Designing a minibinder for the G8 domain of rliB

A site made of beta strands and loops poses a double chemical problem. Its backbone groups need hydrogen-bond partners in the right geometry, while its hydrophobic and charged side chains each need neighbours that make up for the water they lose. The target here is the G8 domain of protein rliB from Dictyostelium discoideum, and the binder is a 64-residue miniprotein. All structures and outcomes below are computed, and none comes from an experiment.

Target sequence: STWSNNLVPQPNENITIPAGKRVLISPCSISQTAIYQRIVIPATSELIFADSNLTMNVKDILVQGKFIMGTTKCRYNANINIIFHGSKTKVDTIAPFYGSKGIAVSAGGFISVHGKQYHNSWTKLAS

Starting binder: ITASGGILEIIYDRKRHLVILRADDPDDDPPDTLNFNSSDQLELSPDGPPVEADVPVRFIEIDN

Structure prediction before any mutation:
Amino acid sequence: STWSNNLVPQPNENITIPAGKRVLISPCSISQTAIYQRIVIPATSELIFADSNLTMNVKDILVQGKFIMGTTKCRYNANINIIFHGSKTKVDTIAPFYGSKGIAVSAGGFISVHGKQYHNSWTKLAS
Amino acid sequence: ITASGGILEIIYDRKRHLVILRADDPDDDPPDTLNFNSSDQLELSPDGPPVEADVPVRFIEIDN
């Protein structure tokens, strides 16, 4: 979906998914050049990526709820790039001692990634 | 999932119930990139078992 006033969000803006909501992120709903700050997915919320090529620039991402790229029934085929502008050397309240340059998943949180071209691996793994 | 620098890093801190997914690049200067593509398969949670990946991955488990 689009932002409430149909404007691109400002740079340096933290994004918090509304509690209890499922939000679809697509190339039409965010700027692909602005650098956002922290994206927070609260425990009752889900961030779902549309099956569309996307580049997203953030400081970091905190997943307390669900971070979803495709499902086993609706797998994705796009390339989604997330570029992390945070720091691994600064102490941060989300992930003390690990910094803020990546995706942190806290208790109850979950990342689910299911690509359309993934197959055959369920029966044979290189050991 | 591919990472800038070529190695994906997954850090488990079981005592704090955290798992971190990031590029294995110690420098802050260039931003790190994670590319999610159609060959990916990953289900990750802080209290789940260590995942298996088809890409170079460095697993770190913080013991406490």

In the starting model, the binder's second, third and fourth strands pair with the target backbone. Each design is made from, and compared with, the best so far, called the parent sequence. Substitutions are always in the binder.

The first design changes leucine 34 to methionine, serine 38 to alanine and glutamate 52 to threonine. Leu34, in the third strand, rests on target Phe84; Ser38, in a loop, lies against target Asn77 and Gln117; Glu52, in the fifth strand, has no steady partner. The design scores about level with the parent sequence, which is kept. Met34 and Ala38 preserve the old contacts. The hydrogen bonds at position 38 come from the backbone, which may be why the hydroxyl is dispensable.

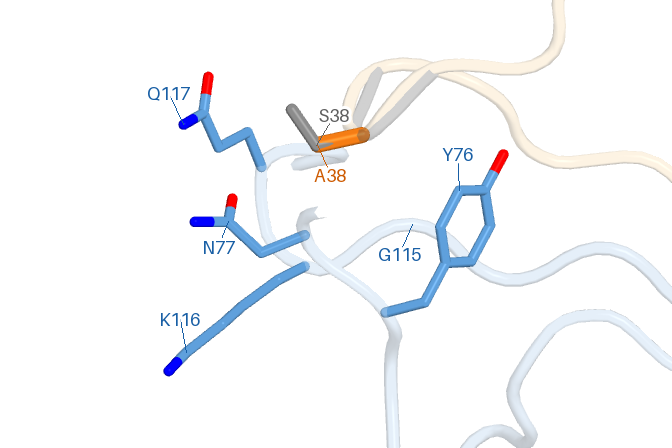
Serine 38 to alanine, with the old side chain gray, the new one orange and target residues, including Asn77 and Gln117, blue. Each close-up shows one of several predicted models, with close polar atoms joined by dashes; only those that persist from model to model count as bonds in the text.

Next come histidine 17 to glycine, aspartate 40 to valine and glutamate 52 to aspartate. His17, in the second strand, touches target Ala107, while Asp40, in the fourth, hydrogen-bonds to target Tyr76 and leans on Val113. The set is predicted to be tolerated, but is not adopted. The Ala107 packing and the Tyr76 bond disappear, yet backbone pairing survives at both positions and probably matters more.

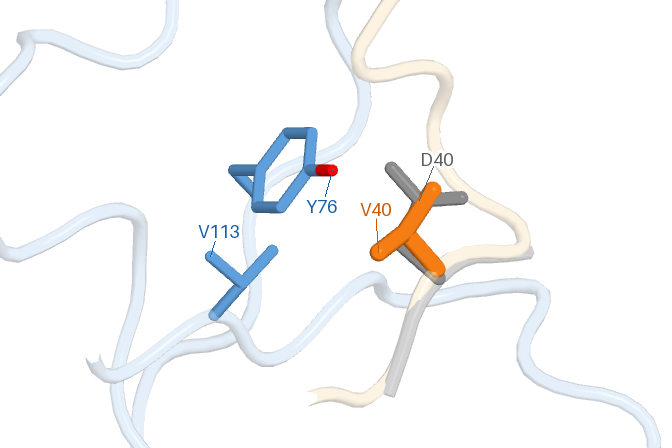
Aspartate 40 to valine, beside target Tyr76 and Val113.

Histidine 17 to glycine and aspartate 40 to valine now join glutamine 41 to aspartate. Gln41 hydrogen-bonds to target Arg75 and His114. The modelled interaction is essentially unchanged. Asp41 forms a salt bridge with Arg75 but stops packing against His114. A new charge pair may do little more than repay the cost of stripping water from it.

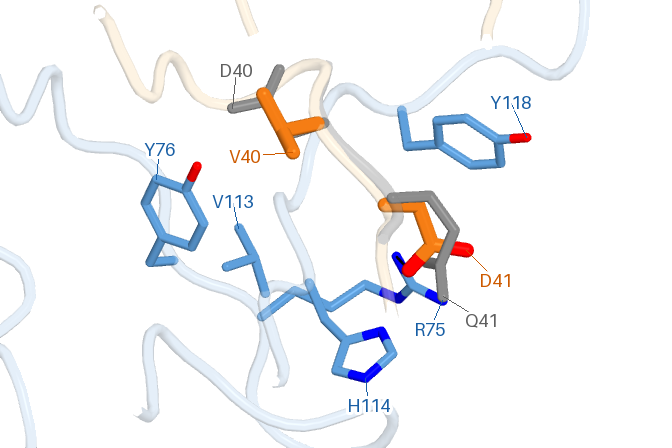
Glutamine 41 to aspartate and aspartate 40 to valine, near target Arg75, Val113 and His114.

Another design takes valine 19 to methionine, aspartate 32 to phenylalanine and leucine 34 to phenylalanine. Val19 touches target Val105, Asp32 makes salt bridges with target Lys88 and Lys101, and Leu34 meets target Phe84. It scores much like the parent sequence. Both new rings lie on Phe84, and Phe34 also reaches target Ile103, so added hydrophobic contact may offset the lost salt bridges.

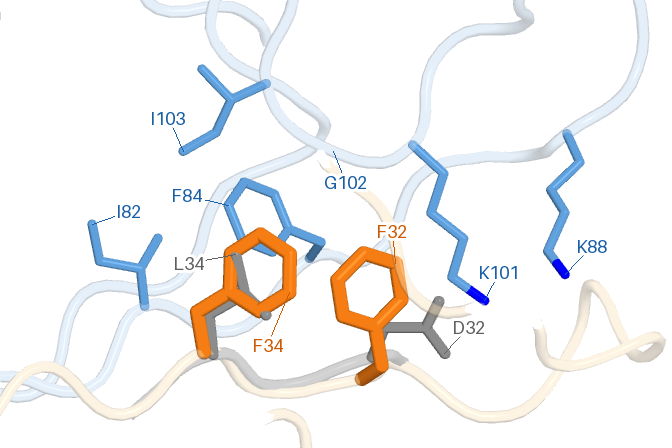
Aspartate 32 and leucine 34 to phenylalanine, among target Phe84, Lys88, Lys101 and Ile103.

Serine 38 to alanine, aspartate 40 to valine and glutamine 41 to aspartate together alter the stretch facing target Asn77, Tyr76 and Arg75. The predicted effect is neutral, and the starting binder remains the parent sequence. As before, the Tyr76 hydrogen bond goes and the Arg75 salt bridge appears, apparently an even trade.

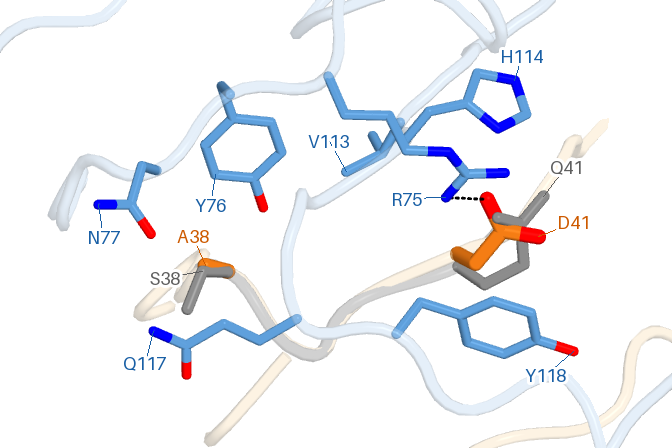
Serine 38 to alanine and glutamine 41 to aspartate, with target Arg75, Asn77 and Gln117.

The sixth design combines proline 30 to glutamate, serine 38 to alanine and aspartate 40 to phenylalanine. Pro30, in a loop, bonds through its backbone to target Lys101, and the other two face target Asn77 and Tyr76. The modelled interaction gets stronger, and all three substitutions enter the parent sequence. Glu30 keeps the backbone bond, while Phe40 gives up Tyr76 and stays against target Val113. A large ring plausibly suits that hydrophobic neighbour better than aspartate or the smaller valine, although Glu30 could share the credit.

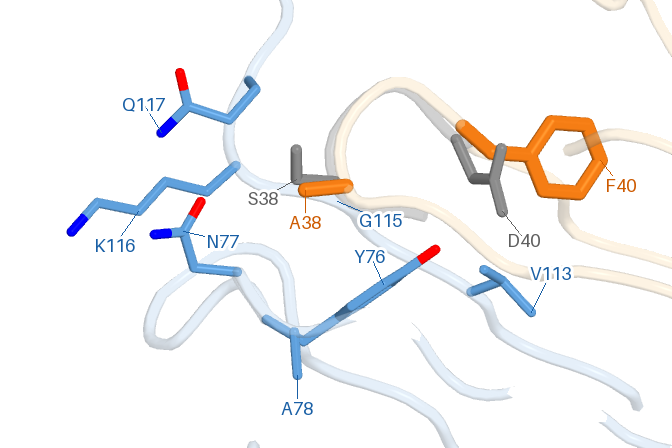
Serine 38 to alanine and aspartate 40 to phenylalanine, near target Tyr76, Asn77 and Val113.

Tyrosine 12 to leucine, proline 49 to leucine and proline 50 to arginine affect first- and fifth-strand residues with no steady target contact. This design scores below the parent sequence. The new side chains find no partners either, and the binder shifts, pulling its Asp13 and Arg16 away from target Tyr98 and Phe97. Losing those aromatic contacts may explain the decline.

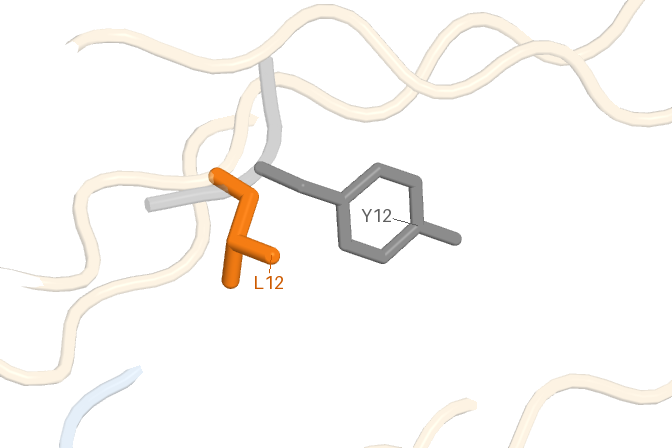
Tyrosine 12 to leucine, with no target residue near enough to draw.

Proline 49 to leucine is then made alone, again replacing a residue with no lasting partner. It is predicted to be damaging. Leu49 does reach target Leu125, but the binder's second strand loses packing on target Val105 and Ala107. The local gain seems to be outweighed elsewhere.

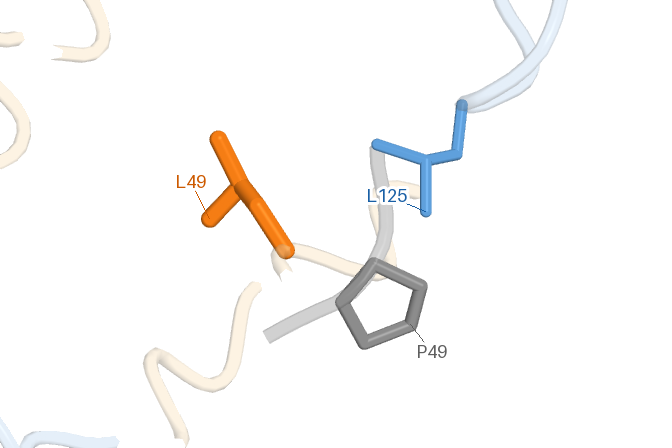
Proline 49 to leucine beside target Leu125, with the old binder laid onto the new pose.

Glutamine 41 to aspartate is also made alone, where the glutamine bonds to target Arg75 and touches His114 and Tyr118. The result is about level, so Gln41 stays. Asp41 forms its salt bridge with Arg75 and a hydrogen bond to His114, suggesting that either polar side chain serves here.

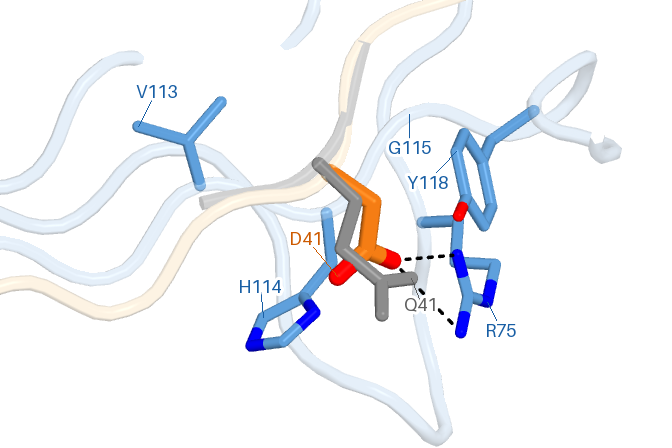
Glutamine 41 to aspartate, among target Arg75, His114 and Tyr118.

The tenth design has phenylalanine 40 to valine, glutamine 41 to aspartate and glycine 48 to glutamate. Phe40 sits on target Val113 and Gln41 bonds to target Arg75, while Gly48 has no regular contact. The modelled interaction gets weaker. Val40 still touches Val113 and Glu48 finds no partner, but second-strand packing on target Ile103 and Val105 is lost. Since Asp41 alone is neutral, suspicion falls on Val40 or Glu48.

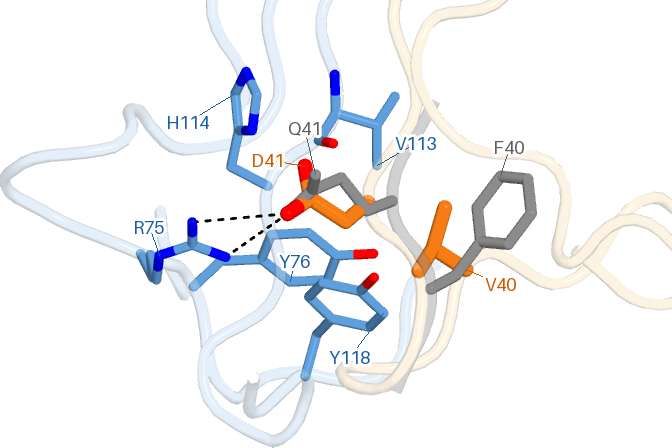
Glutamine 41 to aspartate and phenylalanine 40 to valine, near target Arg75 and Val113.

Serine 4 to aspartate, in the opening loop, accompanies proline 49 to leucine and proline 50 to arginine. None of the old residues steadily touches the target. The combination scores below the parent sequence. Asp4 reaches target Lys124, but positions 49 and 50 remain unengaged, and the binder moves, breaking the backbone pairing of its His17 with target Ala107. Packing on target Ile103 and Val105 also goes, so a loosened second strand may be responsible.

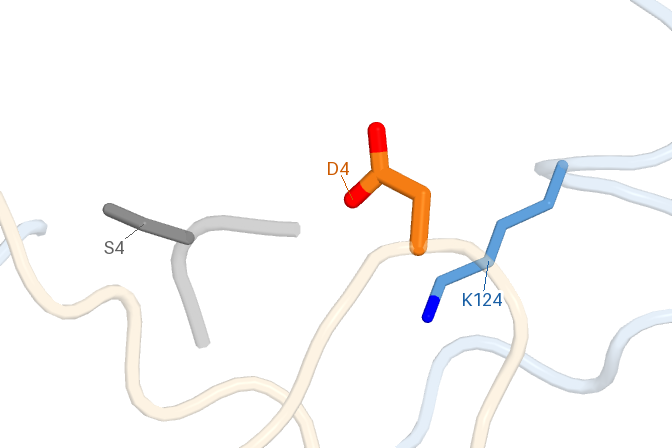
Serine 4 to aspartate beside target Lys124, with the old binder superimposed on the new pose.

Next are leucine 21 to lysine, threonine 33 to leucine and proline 46 to isoleucine. Leu21 pairs with and packs against target Ile103, Thr33 touches target Ile83, and Pro46 rests on target Val105 and Ser106. The design scores far below the parent sequence. Lys21 abandons Ile103 for the backbone of target Tyr98, Leu33 adds target Asn81, and Ile46 loses Val105. A charge forced into a hydrophobic strand pairing is the likeliest cause, though it is not tested alone.

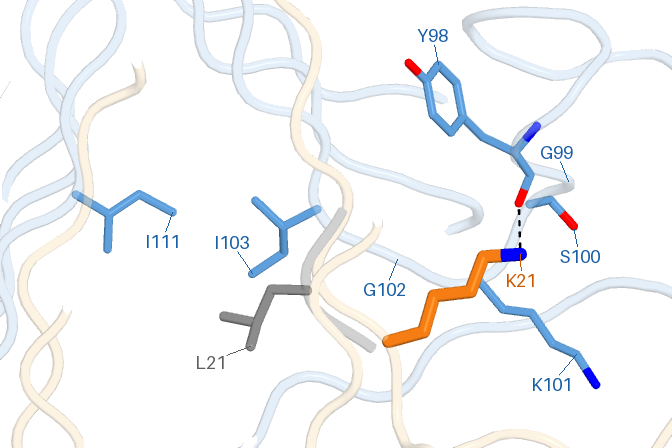
Leucine 21 to lysine, with target Tyr98, Ile103 and Ile111.

Serine 4 to aspartate is now combined with phenylalanine 40 to valine and glutamine 41 to aspartate, altering a free loop position and the contacts with target Val113 and Arg75. These are predicted to be damaging together. Asp4 has no steady partner, Val40 keeps Val113, and Asp41 bridges to Arg75. Both designs that remove Phe40 fall behind, which points to the ring without proving its role.

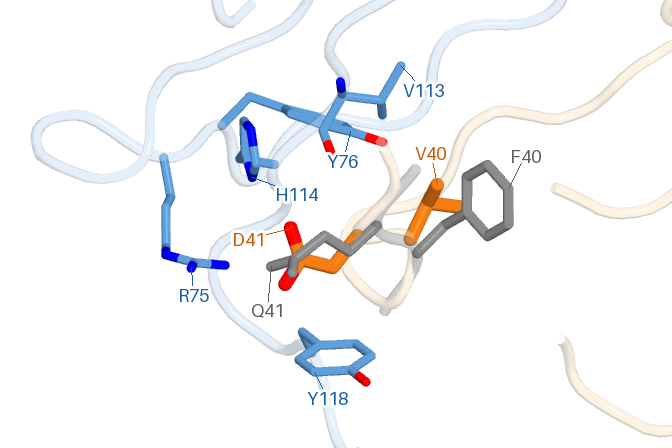
Glutamine 41 to aspartate and phenylalanine 40 to valine, beside target Arg75, Val113 and His114.

Alanine 38 to serine restores the original residue next to target Asn77 and Gln117. The modelled interaction hardly changes, and Ala38 is retained. Ser38 adds hydrogen bonds to target Asn77 and Tyr118 to no evident benefit. The earlier gain therefore probably came from position 30, position 40 or both.

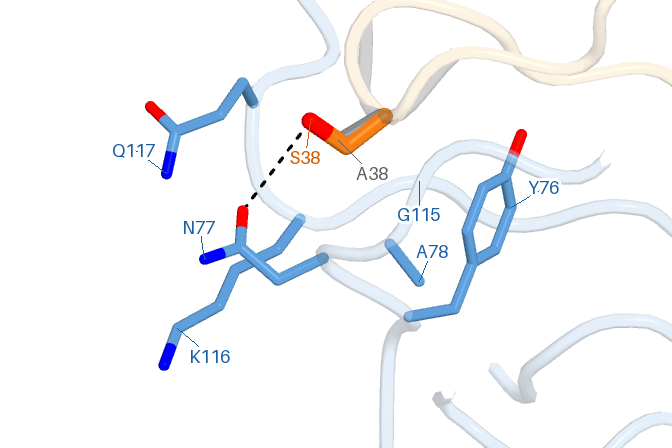
Alanine 38 to serine, near target Tyr76, Asn77 and Gln117.

Isoleucine 7 to threonine, in a loop, is tried with proline 49 to leucine and proline 50 to arginine. All three old residues lack steady contacts. This design scores above the parent sequence and replaces it. The binder settles into a different pose, in which Leu49 pairs with the backbone of target Ala126 and Arg50 lies against target Leu125. Proline has no amide hydrogen to donate, so its removal may let the fifth strand pair, outweighing some lost second-strand contacts. Yet the same two substitutions appeared in losing designs, and the contacts do not explain how Thr7, which has no partner, might tip the balance.

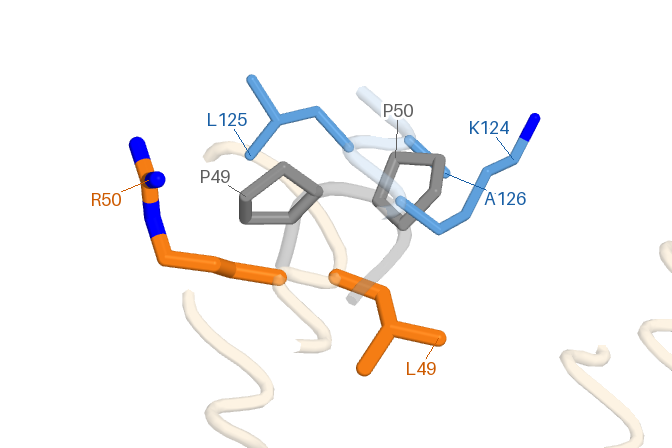
Proline 49 to leucine and proline 50 to arginine along target Lys124, Leu125 and Ala126, with the old binder laid onto the new pose.

Alanine 38 to threonine changes a residue that now only grazes target Val113, Gly115 and Gln117. It is predicted to be slightly advantageous and is carried forward. Thr38 itself just brushes Val113 and Gly115, while binder Asp27 gains a hydrogen bond to target Thr89. The local contacts offer no clear reason.

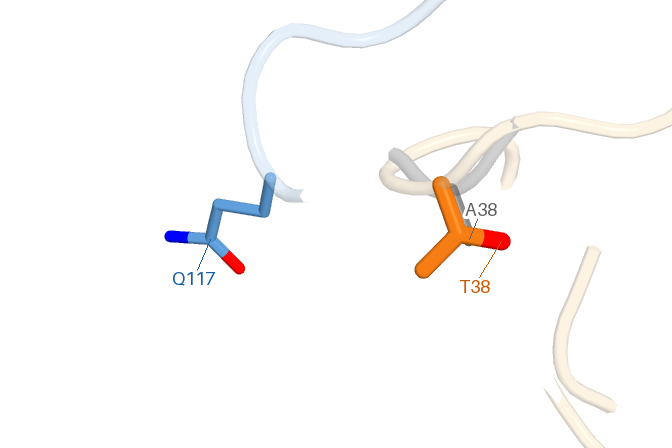
Alanine 38 to threonine, beside target Gln117.

Glutamate 30 to proline and arginine 50 to proline come with glutamate 52 to aspartate. On the target, Glu30 bonds through its backbone to Lys101, Arg50 touches Leu125, and Glu52 skims Trp122 and Thr123. The modelled interaction gets much weaker. Pro30 keeps its bond, but Pro50 and Asp52 lose touch with the target. Proline may disrupt the newly paired fifth strand, although the other substitutions could contribute.

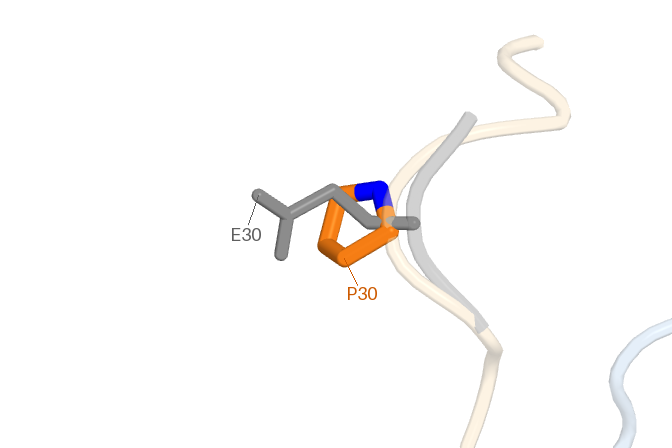
Glutamate 30 to proline, with no target residue close enough to show.

Threonine 33 to asparagine, leucine 42 to methionine and proline 56 to alanine follow. Thr33 touches target Asn81 and Ile83, Leu42 rests on target Val105 and pairs with Ile111, and Pro56 makes glancing contact with target Trp122. The design scores slightly below the parent sequence. Asn33 keeps its neighbours, Met42 adds packing on Ile111, and Ala56 leaves Trp122. Rearranged contacts around target Ser87 and a lost bond to Tyr98 might account for the small drop.

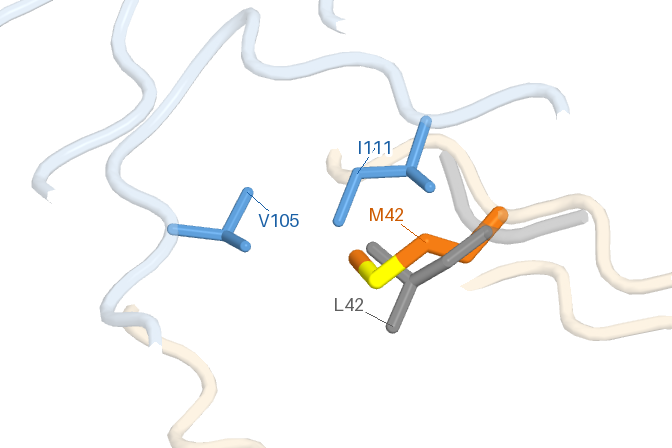
Leucine 42 to methionine, with target Val105 and Ile111.

The best design overall is the sixteenth, which scores far above the start and has a confidently predicted interface. It carries Thr7, Glu30, Thr38, Phe40, Leu49 and Arg50.

Final binder: ITASGGTLEIIYDRKRHLVILRADDPDDDEPDTLNFNTSFQLELSPDGLRVEADVPVRFIEIDN

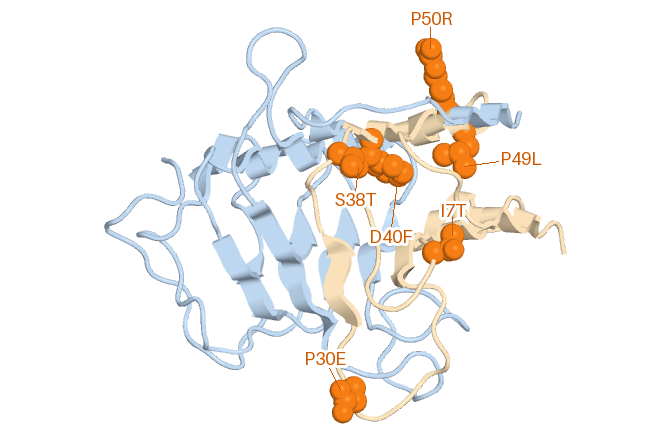
The final complex, with the target pale blue, the binder pale orange and side chains that differ from the start as orange spheres.

The predictions favor a binder that pairs with this target strand by strand. Binder Val19 and Leu21 pair with target Val105 and Ile103, and binder Asp32, Leu34 and Phe36 with target Phe84, Ile82 and Ile80. The fourth strand has slipped two residues from its starting register, so that Phe40 and Leu42 pair with target Val113 and Ile111. In the fifth, Leu49, Val51 and Ala53 run along target Ala126, Lys124 and Trp122.

The favored side chains are hydrophobic at binder positions 19, 21, 34, 36 and 42, and probably large and aromatic at 40. Acidic residues at 27, 28 and 32 complement target Lys88 and Lys101, though a ring at 32 is tolerated in one combination. Position 38 accepts small residues, with a slight preference for threonine over alanine, and 41 takes glutamine or aspartate. The predictions argue against lysine at 21, shrinking Phe40 and returning proline to the paired fifth strand, each inferred from combined substitutions. They also caution against valuing a new contact without checking what the rest of the interface gives up for it.